Client: The target is the ribosomal protein eL8/eL30/eS12/Gadd45 domain-containing protein: MSIDQILNFLGLAMRAGKVKTGESVIVNEIKKGNLKLVIVANDASDNTAKLITDKCKSYKVPFRKFGNRNELGIALGKGERVNVGITDPGFAKKLLSMIDEYHKE

The starting nanobody is: QVQLQESGGGLVQAGGSLRLSCAASGFLVSSNLMGWYRQAPGKEREFVAAILPDGSTIYADSVKGRFTISRDNAKNTVYLQMNSLKPEDTAVYYCAANLFRGRRYFDYWGQGTQVTVSS

A model of the two together, with the target as the first chain:
């Protein structure tokens, strides 16, 4: 499993309308129960990473650290992004599987 | 050069079936994310189905259980088998390839094939 394959799949999720981004948007969507996975960039600030992961824990939303802000932004066709939320269970399940396989290597 | 050519569209009665084909050249369908999208008149283009290099598939909720994406690597062709068609499936269907190489994003689309489902 390569990083390019994971980023391509993230881009697919974006085109399918299944992605949210932006710290305040992500926090709000976590509270609403609309996110099935949250990705936090490895180079997110300690404050941002703690805020998002604490909210995910509180609301029982799976989260993973993956990529950096430039890579996530390019995959979404956006500027730099430090957090990405997935709204669809199927996309989230597949993306989780891909990230976990990548991290074992 | 990368090219995608859709075929297999047409007029079909509700409850019927169609199989769309997408012949690719300039890259291997087996090594890249391949997808189907559709656009009905006056609506935004929407995701239908995708097949990943590892062979796994993902579907929009509206087509799960009715549509099947597959590929034939020897023919470098992707298929969309559409069963139990409904009038709301009426749209132009597009094949797409998503190539993410060297921090560059390449998005290739076919010209589309019309599917019309009559009641």
């Amino acid at each position: 499993m390569s990083i390019d394959q994971i980023l391509n799949f993230l881009g697919l999720a974006m085109r399918a309308g299944k992605v949210k981004t932006g710290e305040s948007v992500i926090v709000n969507e976590i509270k609403k129960g609309n996110l099935k996975l949250v990705i936090v960039a490895n180079d997110a600030s300690d404050n941002t990473a703690k805020l998002i992961t604490d909210k995910c824990k509180s609301y029982k939303v799976p989260f993973r650290k993956f990529g950096n802000r430039n890579e996530l932004g390019i995959a979404l066709g956006k500027g730099e992004r430090v957090n990405v939320g997935i709204t669809d269970p199927g996309f989230a399940k597949k993306l989780l599987s891909m990230i976990d396989e990548y991290h074992k290597e | 050069q990368v090219q995608l050519q859709e075929s297999g569209g047409g007029l079909v009665q509700a409850g019927g079936s169609l199989r769309l084909s997408c012949a690719a050249s300039g890259f291997l369908v087996s090594s890249n994310l391949m997808g189907w999208y559709r656009q009905a008149p006056g609506k935004e283009r929407e995701f239908v189905a995708a097949i990943l290099p590892d062979g796994s598939t993902i579907y929009a909720d509206s087509v799960k259980g009715r549509f099947t994406i597959s590929r034939d690597n020897a023919k470098n062709t992707v298929y969309l088998q559409m069963n139990s068609l409904k009038p709301e499936d009426t749209a132009v269907y597009y094949c797409a390839a998503n190539l993410f190489r060297g921090r560059r994003y390449f998005d290739y689309w076919g010209q589309g094939t019309q599917v019309t489902v009559s009641s």

Consultant: All structures and changes in binding discussed here are computed predictions, not laboratory measurements.

Client: The first trial puts L33->I and L99->T into the nanobody. What happens?

Consultant: The pair is predicted to stabilize the complex and becomes the baseline. Binder I33, in CDR1, sits against the target's helical residues N8, F9 and L12, as the leucine does, and position 99 in CDR3 only grazes target N8 either way. These unchanged contacts don't explain the gain.

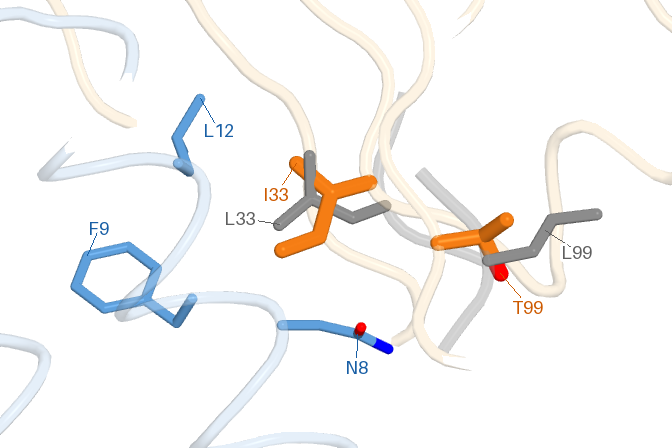
L33->I and L99->T near target N8, F9 and L12, with old side chains gray, new ones orange and target residues blue. The close-ups each come from a single predicted structure, whose polar contacts are dashed; the discussion ignores those that don't recur across predictions.

Client: What about R103->K with D107->W, both in CDR3?

Consultant: Predicted binding is much weaker, so the baseline stays. Binder D107 forms a salt bridge with target R15, whereas tryptophan lies against target L12 and R15 with no charge to offer. Binder N98 also leaves R15 for target N8. Position 103 remains marginal, so lost polar partners for R15 are a plausible cause.

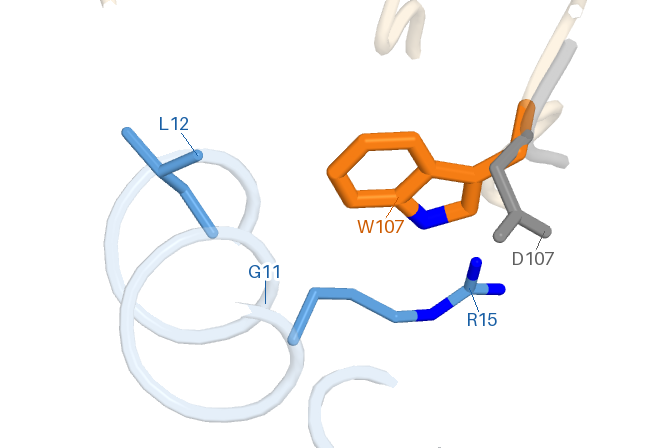
D107->W beside target G11, L12 and R15.

Client: And N98->W with D107->R?

Consultant: These mutations are predicted to destabilize the complex severely, and neither is kept. They replace residues that give a hydrogen bond and a salt bridge to target R15. The variant can't be placed reliably, so its new contacts are unknown, but a bulky ring and a positive charge may both be unwelcome beside that arginine.

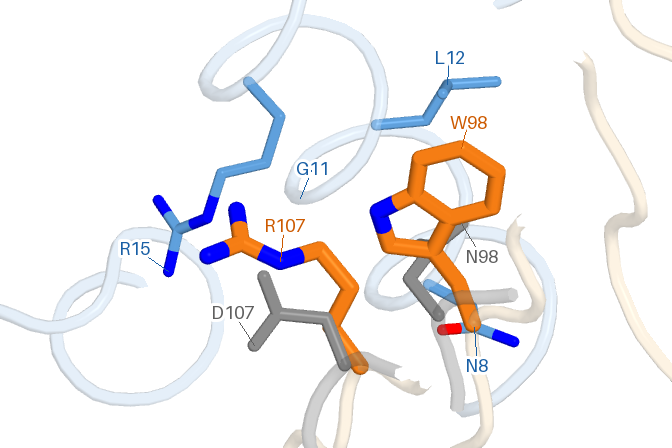
N98->W and D107->R with target N8, G11, L12 and R15.

Client: How do I58->K and D107->Q fare?

Consultant: Predicted binding is about the same, and the baseline stands. In CDR2, I58 rests on target G90 and F91. Lysine reaches target F9, F91 and K94 and hydrogen-bonds to the G90 backbone. Binder Q107 trades the salt bridge with target R15 for a hydrogen bond. Both mutations may be tolerated, or their effects may cancel.

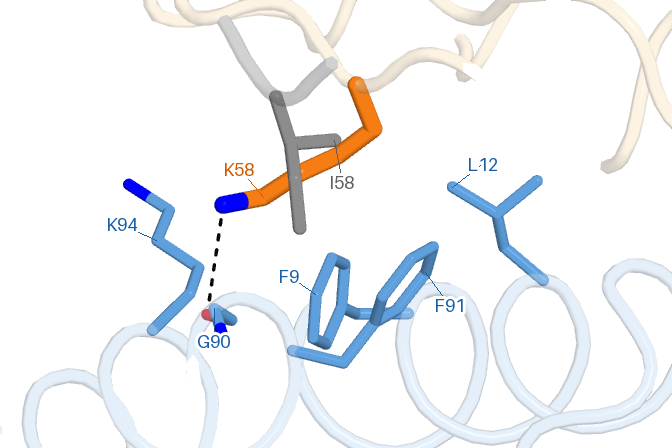
I58->K among target F9, G90, F91 and K94.

Client: What comes of L52->V with S56->I?

Consultant: A large loss in predicted binding, so both are dropped. Binder L52 spans target F9 and K94, while the shorter valine reaches only F9. Isoleucine at 56 touches K94 but can't make serine's hydrogen bond. Together these CDR2 mutations probably leave the target lysine less well held.

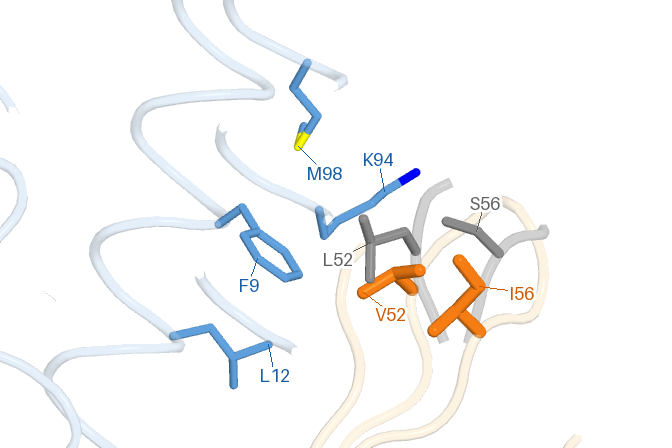
L52->V and S56->I near target F9, K94 and M98.

Client: Suppose S56->R comes with R103->T.

Consultant: Predicted binding is far weaker, and the baseline is retained. Binder S56 hydrogen-bonds to target K94, and R103 merely brushes target I74. The variant has no dependable placement to compare with. Repulsion between the new arginine and K94 is conceivable, but remains a guess.

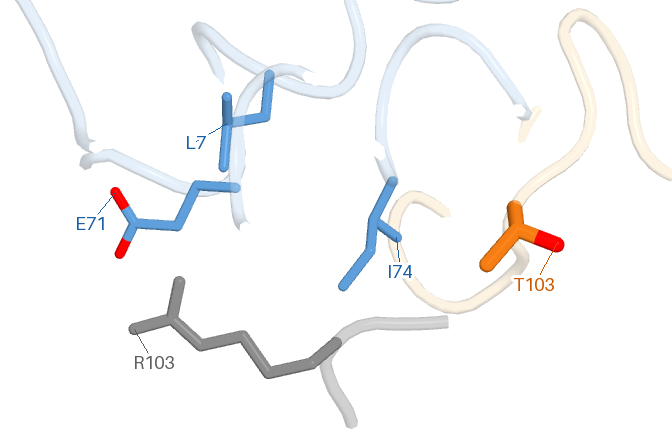
R103->T, laid onto the earlier design's pose, near target L7, E71 and I74.

Client: What does the trial of R104->T and D107->G show?

Consultant: It is predicted to destabilize the complex and isn't carried forward. Binder position 104 has no consistent contact with the target in either form. Glycine at 107 gives up the salt bridge to target R15, and binder Y105 stops leaning on that arginine, again suggesting that R15 needs its partners.

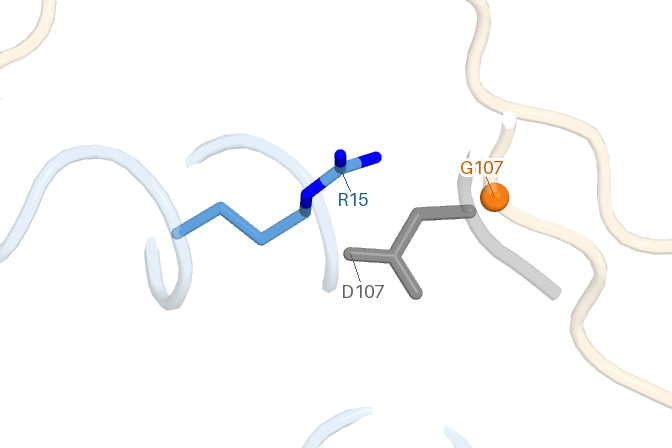
D107->G next to target R15.

Client: And S56->D together with R103->G?

Consultant: Predicted binding is essentially unchanged, so neither is adopted. Aspartate turns the hydrogen bond with target K94 into a salt bridge, and binder Y37 gains a hydrogen bond to target R15. Position 103 still only skims target I74. The extra charge may add little because binder D54 already pairs with K94.

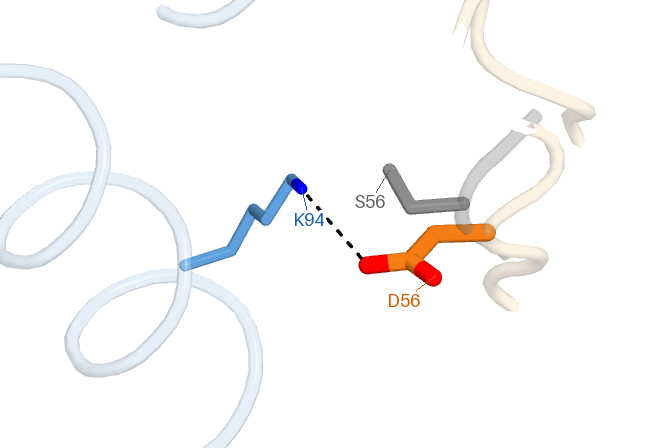
S56->D next to target K94.

Client: How about I58->T and N98->D?

Consultant: The pair is predicted to destabilize the complex strongly and is discarded. Threonine keeps target F91 but loses G90. Binder D98 forms a salt bridge with target R15 in place of a hydrogen bond, and makes a backbone hydrogen bond with target N8. That looks favorable, so the cost may lie in a smaller side chain at 58 or in a second acid near binder D107.

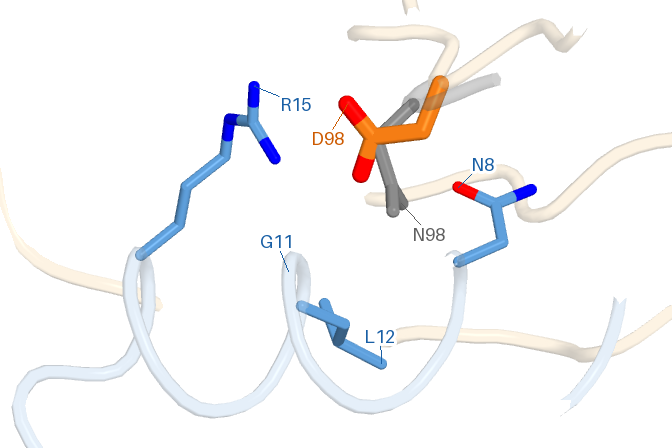
N98->D among target N8, G11, L12 and R15.

Client: What if CDR2 takes L52->Q and D54->Q?

Consultant: Predicted binding is weaker, and the baseline holds. Binder Q52 keeps target F9 but loses K94, while Q54 forfeits the salt bridge to K94 and only grazes target M1 and Q5. Both withdraw from the same lysine, a likely reason for the decline.

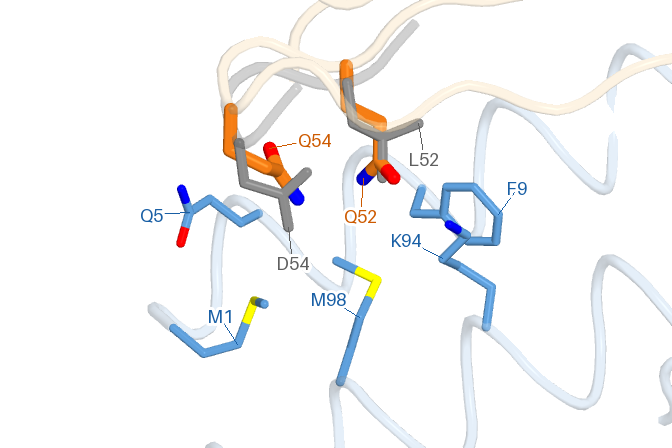
L52->Q and D54->Q with target M1, Q5, F9 and K94.

Client: What happens with the reversion I33->L plus S56->D?

Consultant: This combination is predicted to destabilize the complex and is set aside. Leucine touches the same target residues, N8, F9 and L12, and binder D56 again pairs with target K94. Elsewhere, target R15 gains a hydrogen bond from binder Y37 but loses its salt bridge with D107 and its packing with Y105. That rearrangement may matter more than the local contacts.

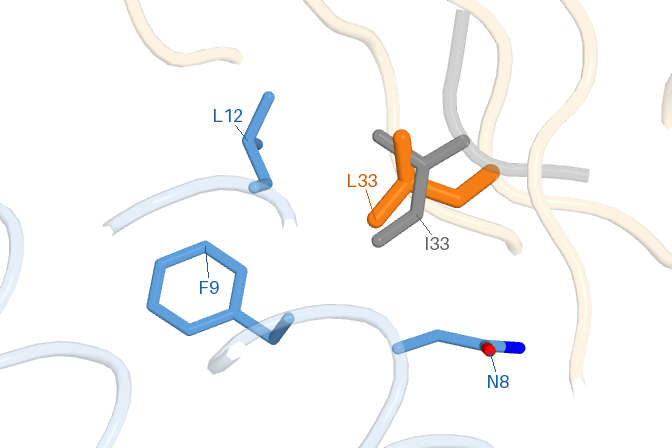
I33->L against target N8, F9 and L12.

Client: How does the trial of A50->L with D54->T turn out?

Consultant: Predicted binding is much weaker, and both mutations are left behind. The small binder A50, in CDR2, sits against target L12. Leucine meets target F9 and F91 instead, and the nanobody shifts on the target, with binder N98 and F100 losing some of their contacts. Threonine at 54 also gives up the salt bridge to target K94. Crowding at 50 and the missing charge could each contribute.

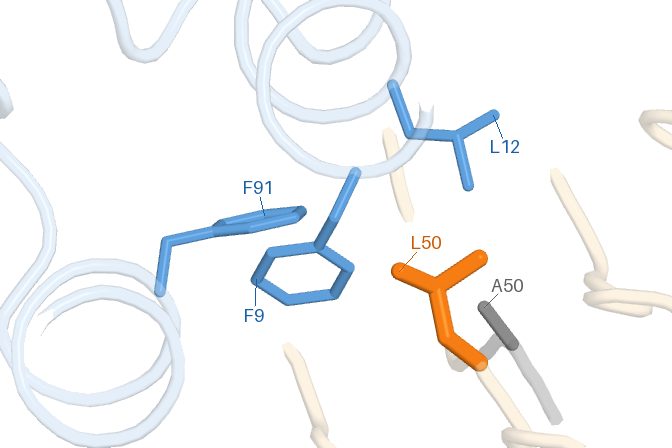
A50->L near target F9, L12 and F91.

Client: And I58->F with R103->G?

Consultant: Predicted binding is much stronger, making this the new baseline. Where isoleucine meets target G90 and F91, phenylalanine lies against F9, F91 and K94. An aromatic ring plausibly suits those two rings and the lysine's hydrocarbon stem. Binder D61 also gains a salt bridge to target K18, and binder Y37 a hydrogen bond to target R15. Binder G103 stays peripheral, so F58 is the likelier contributor, though the trial doesn't isolate it.

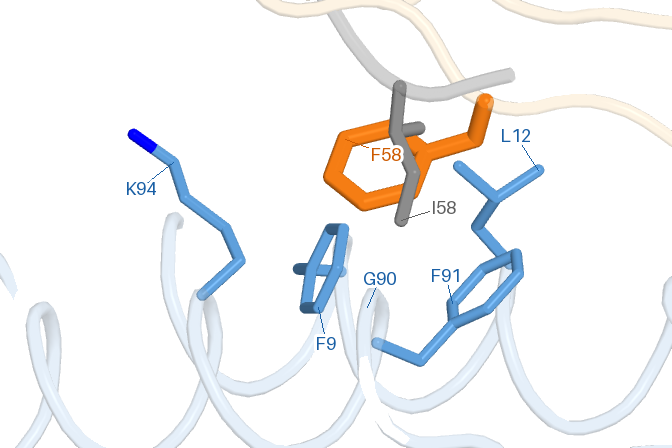
I58->F among target F9, G90, F91 and K94.

Client: What follows from D54->W and F58->D?

Consultant: They are predicted to destabilize the complex greatly, so the baseline remains. The binder loses both the acid that pairs with target K94 and the ring that covers target F9 and F91. The variant's position is too uncertain to read new contacts from, but a charge is probably a poor match for that nonpolar patch.

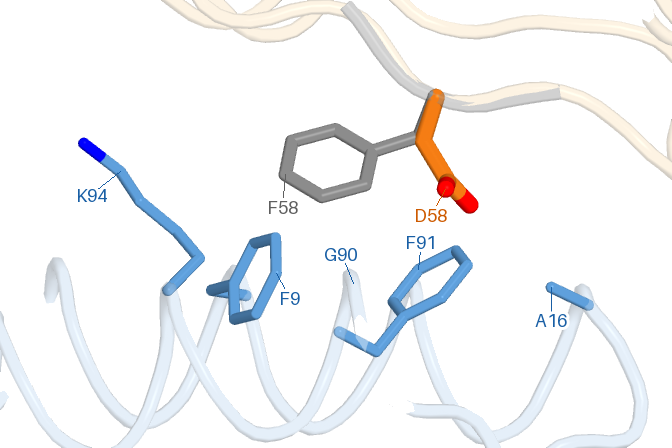
F58->D, laid onto the earlier design's pose, near target F9, F91 and K94.

Client: What about I33->L, this time with S56->F?

Consultant: There is no clear change in predicted binding, and neither mutation is taken up. In this baseline, binder I33 touches target N8, whereas leucine touches target L12. Binder S56 now hardly reaches target K94, and phenylalanine rests against it. With little contact to lose there, position 56 may have room for a ring.

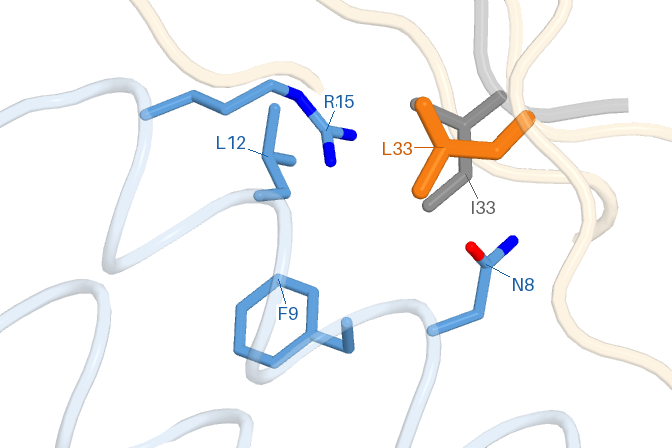
I33->L beside target N8, F9, L12 and R15.

Client: Suppose F58->I is paired with N98->D.

Consultant: Predicted binding is far weaker, and the pair is rejected. Isoleucine keeps target F91 but lets go of F9 and K94, and the salt bridge from binder D61 to target K18 disappears. Binder D98 again pairs with target R15, while binder Y37 loses its hydrogen bond there. The result fits a role for the ring at 58, although both trials with D98 fare badly, so it may share the blame.

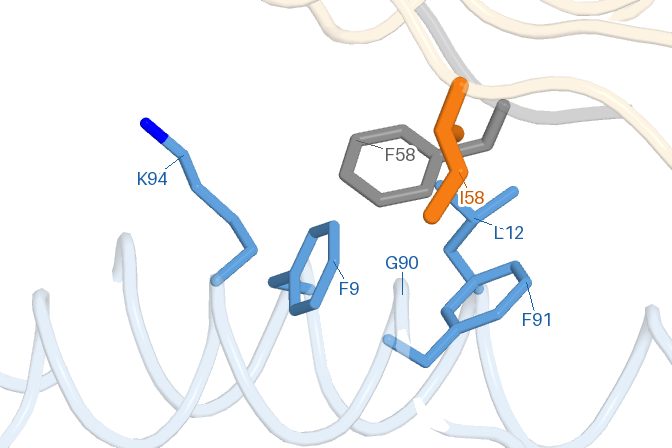
F58->I among target F9, G90, F91 and K94.

Client: How do N98->H and Y105->A do in CDR3?

Consultant: Together they are predicted to stabilize the complex, and both join the baseline. Histidine keeps asparagine's contacts with target N8 and R15. Alanine gives up tyrosine's hydrogen bond and packing with target A75 and only brushes target I74. Meanwhile binder F100 picks up A75, binder I33 regains target F9, and binder D107 recovers its salt bridge to R15, though Y37 loses its hydrogen bond. The gain may come from this resettling, and neither mutation can be credited alone.

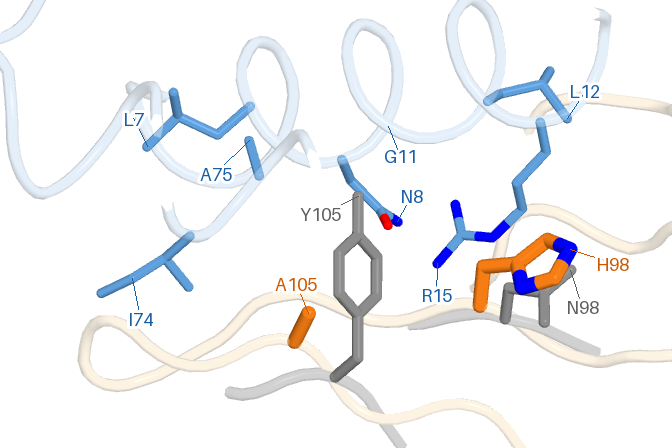
N98->H and Y105->A with target N8, L12, R15, I74 and A75.

Client: And F58->I with H98->T?

Consultant: Predicted binding falls sharply, so the baseline stands. Isoleucine touches target F9 and F91 but not K94, and binder D61 again loses target K18. Threonine preserves the hydrogen bonds to target N8 and R15 but no longer lies against the arginine. Both side chains are smaller, suggesting that hydrogen bonds alone don't make up for lost packing.

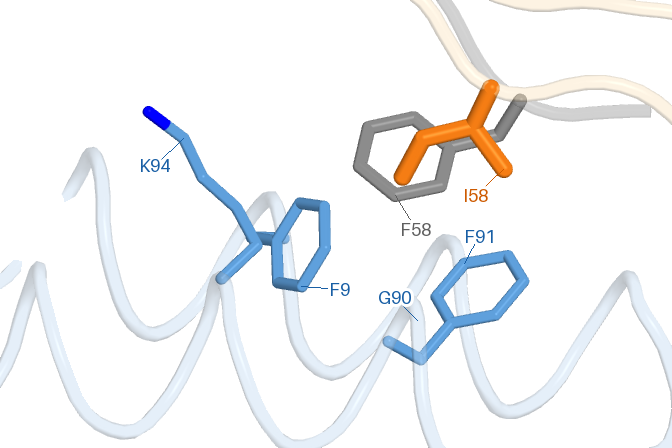
F58->I near target F9, G90, F91 and K94.

Client: Which design comes out best overall?

Consultant: The one carrying L33->I, I58->F, N98->H, L99->T, R103->G and Y105->A. Its predicted binding is much stronger than the starting nanobody's, and its interface is modelled with confidence. Its sequence is: QVQLQESGGGLVQAGGSLRLSCAASGFLVSSNIMGWYRQAPGKEREFVAAILPDGSTFYADSVKGRFTISRDNAKNTVYLQMNSLKPEDTAVYYCAAHTFRGGRAFDYWGQGTQVTVSS

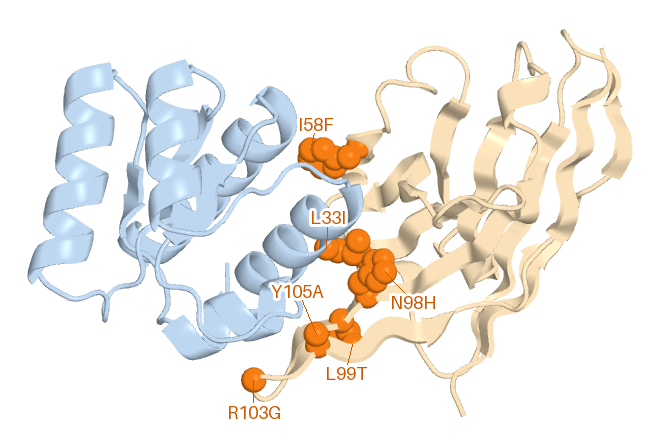
The whole final complex, with the target pale blue, the binder pale orange and the side chains that differ from the start as orange spheres.

Client: So what does this target want from a binder?

Consultant: The predictions favor nonpolar cover for target F9, L12 and F91, supplied by an aromatic ring at binder position 58 together with I33, F47, L52 and a small A50. Binder F100 covers a second patch around target L7, I74 and A75, though no trial varies it or F47.

They also favor partners for the target's positive charges. Binder D54 and S56 meet target K94, and binder D61 meets target K18. Target R15 takes an acid, or possibly glutamine, at binder position 107, and a side chain at 98 that both hydrogen-bonds and packs, such as histidine.

Since the mutations come in pairs, single causes are inferred. With that caution, the predictions argue against bulk at binder position 50, small or acidic residues at 58, removing the acid at 54, arginine at 56 or 107, and tryptophan next to target R15.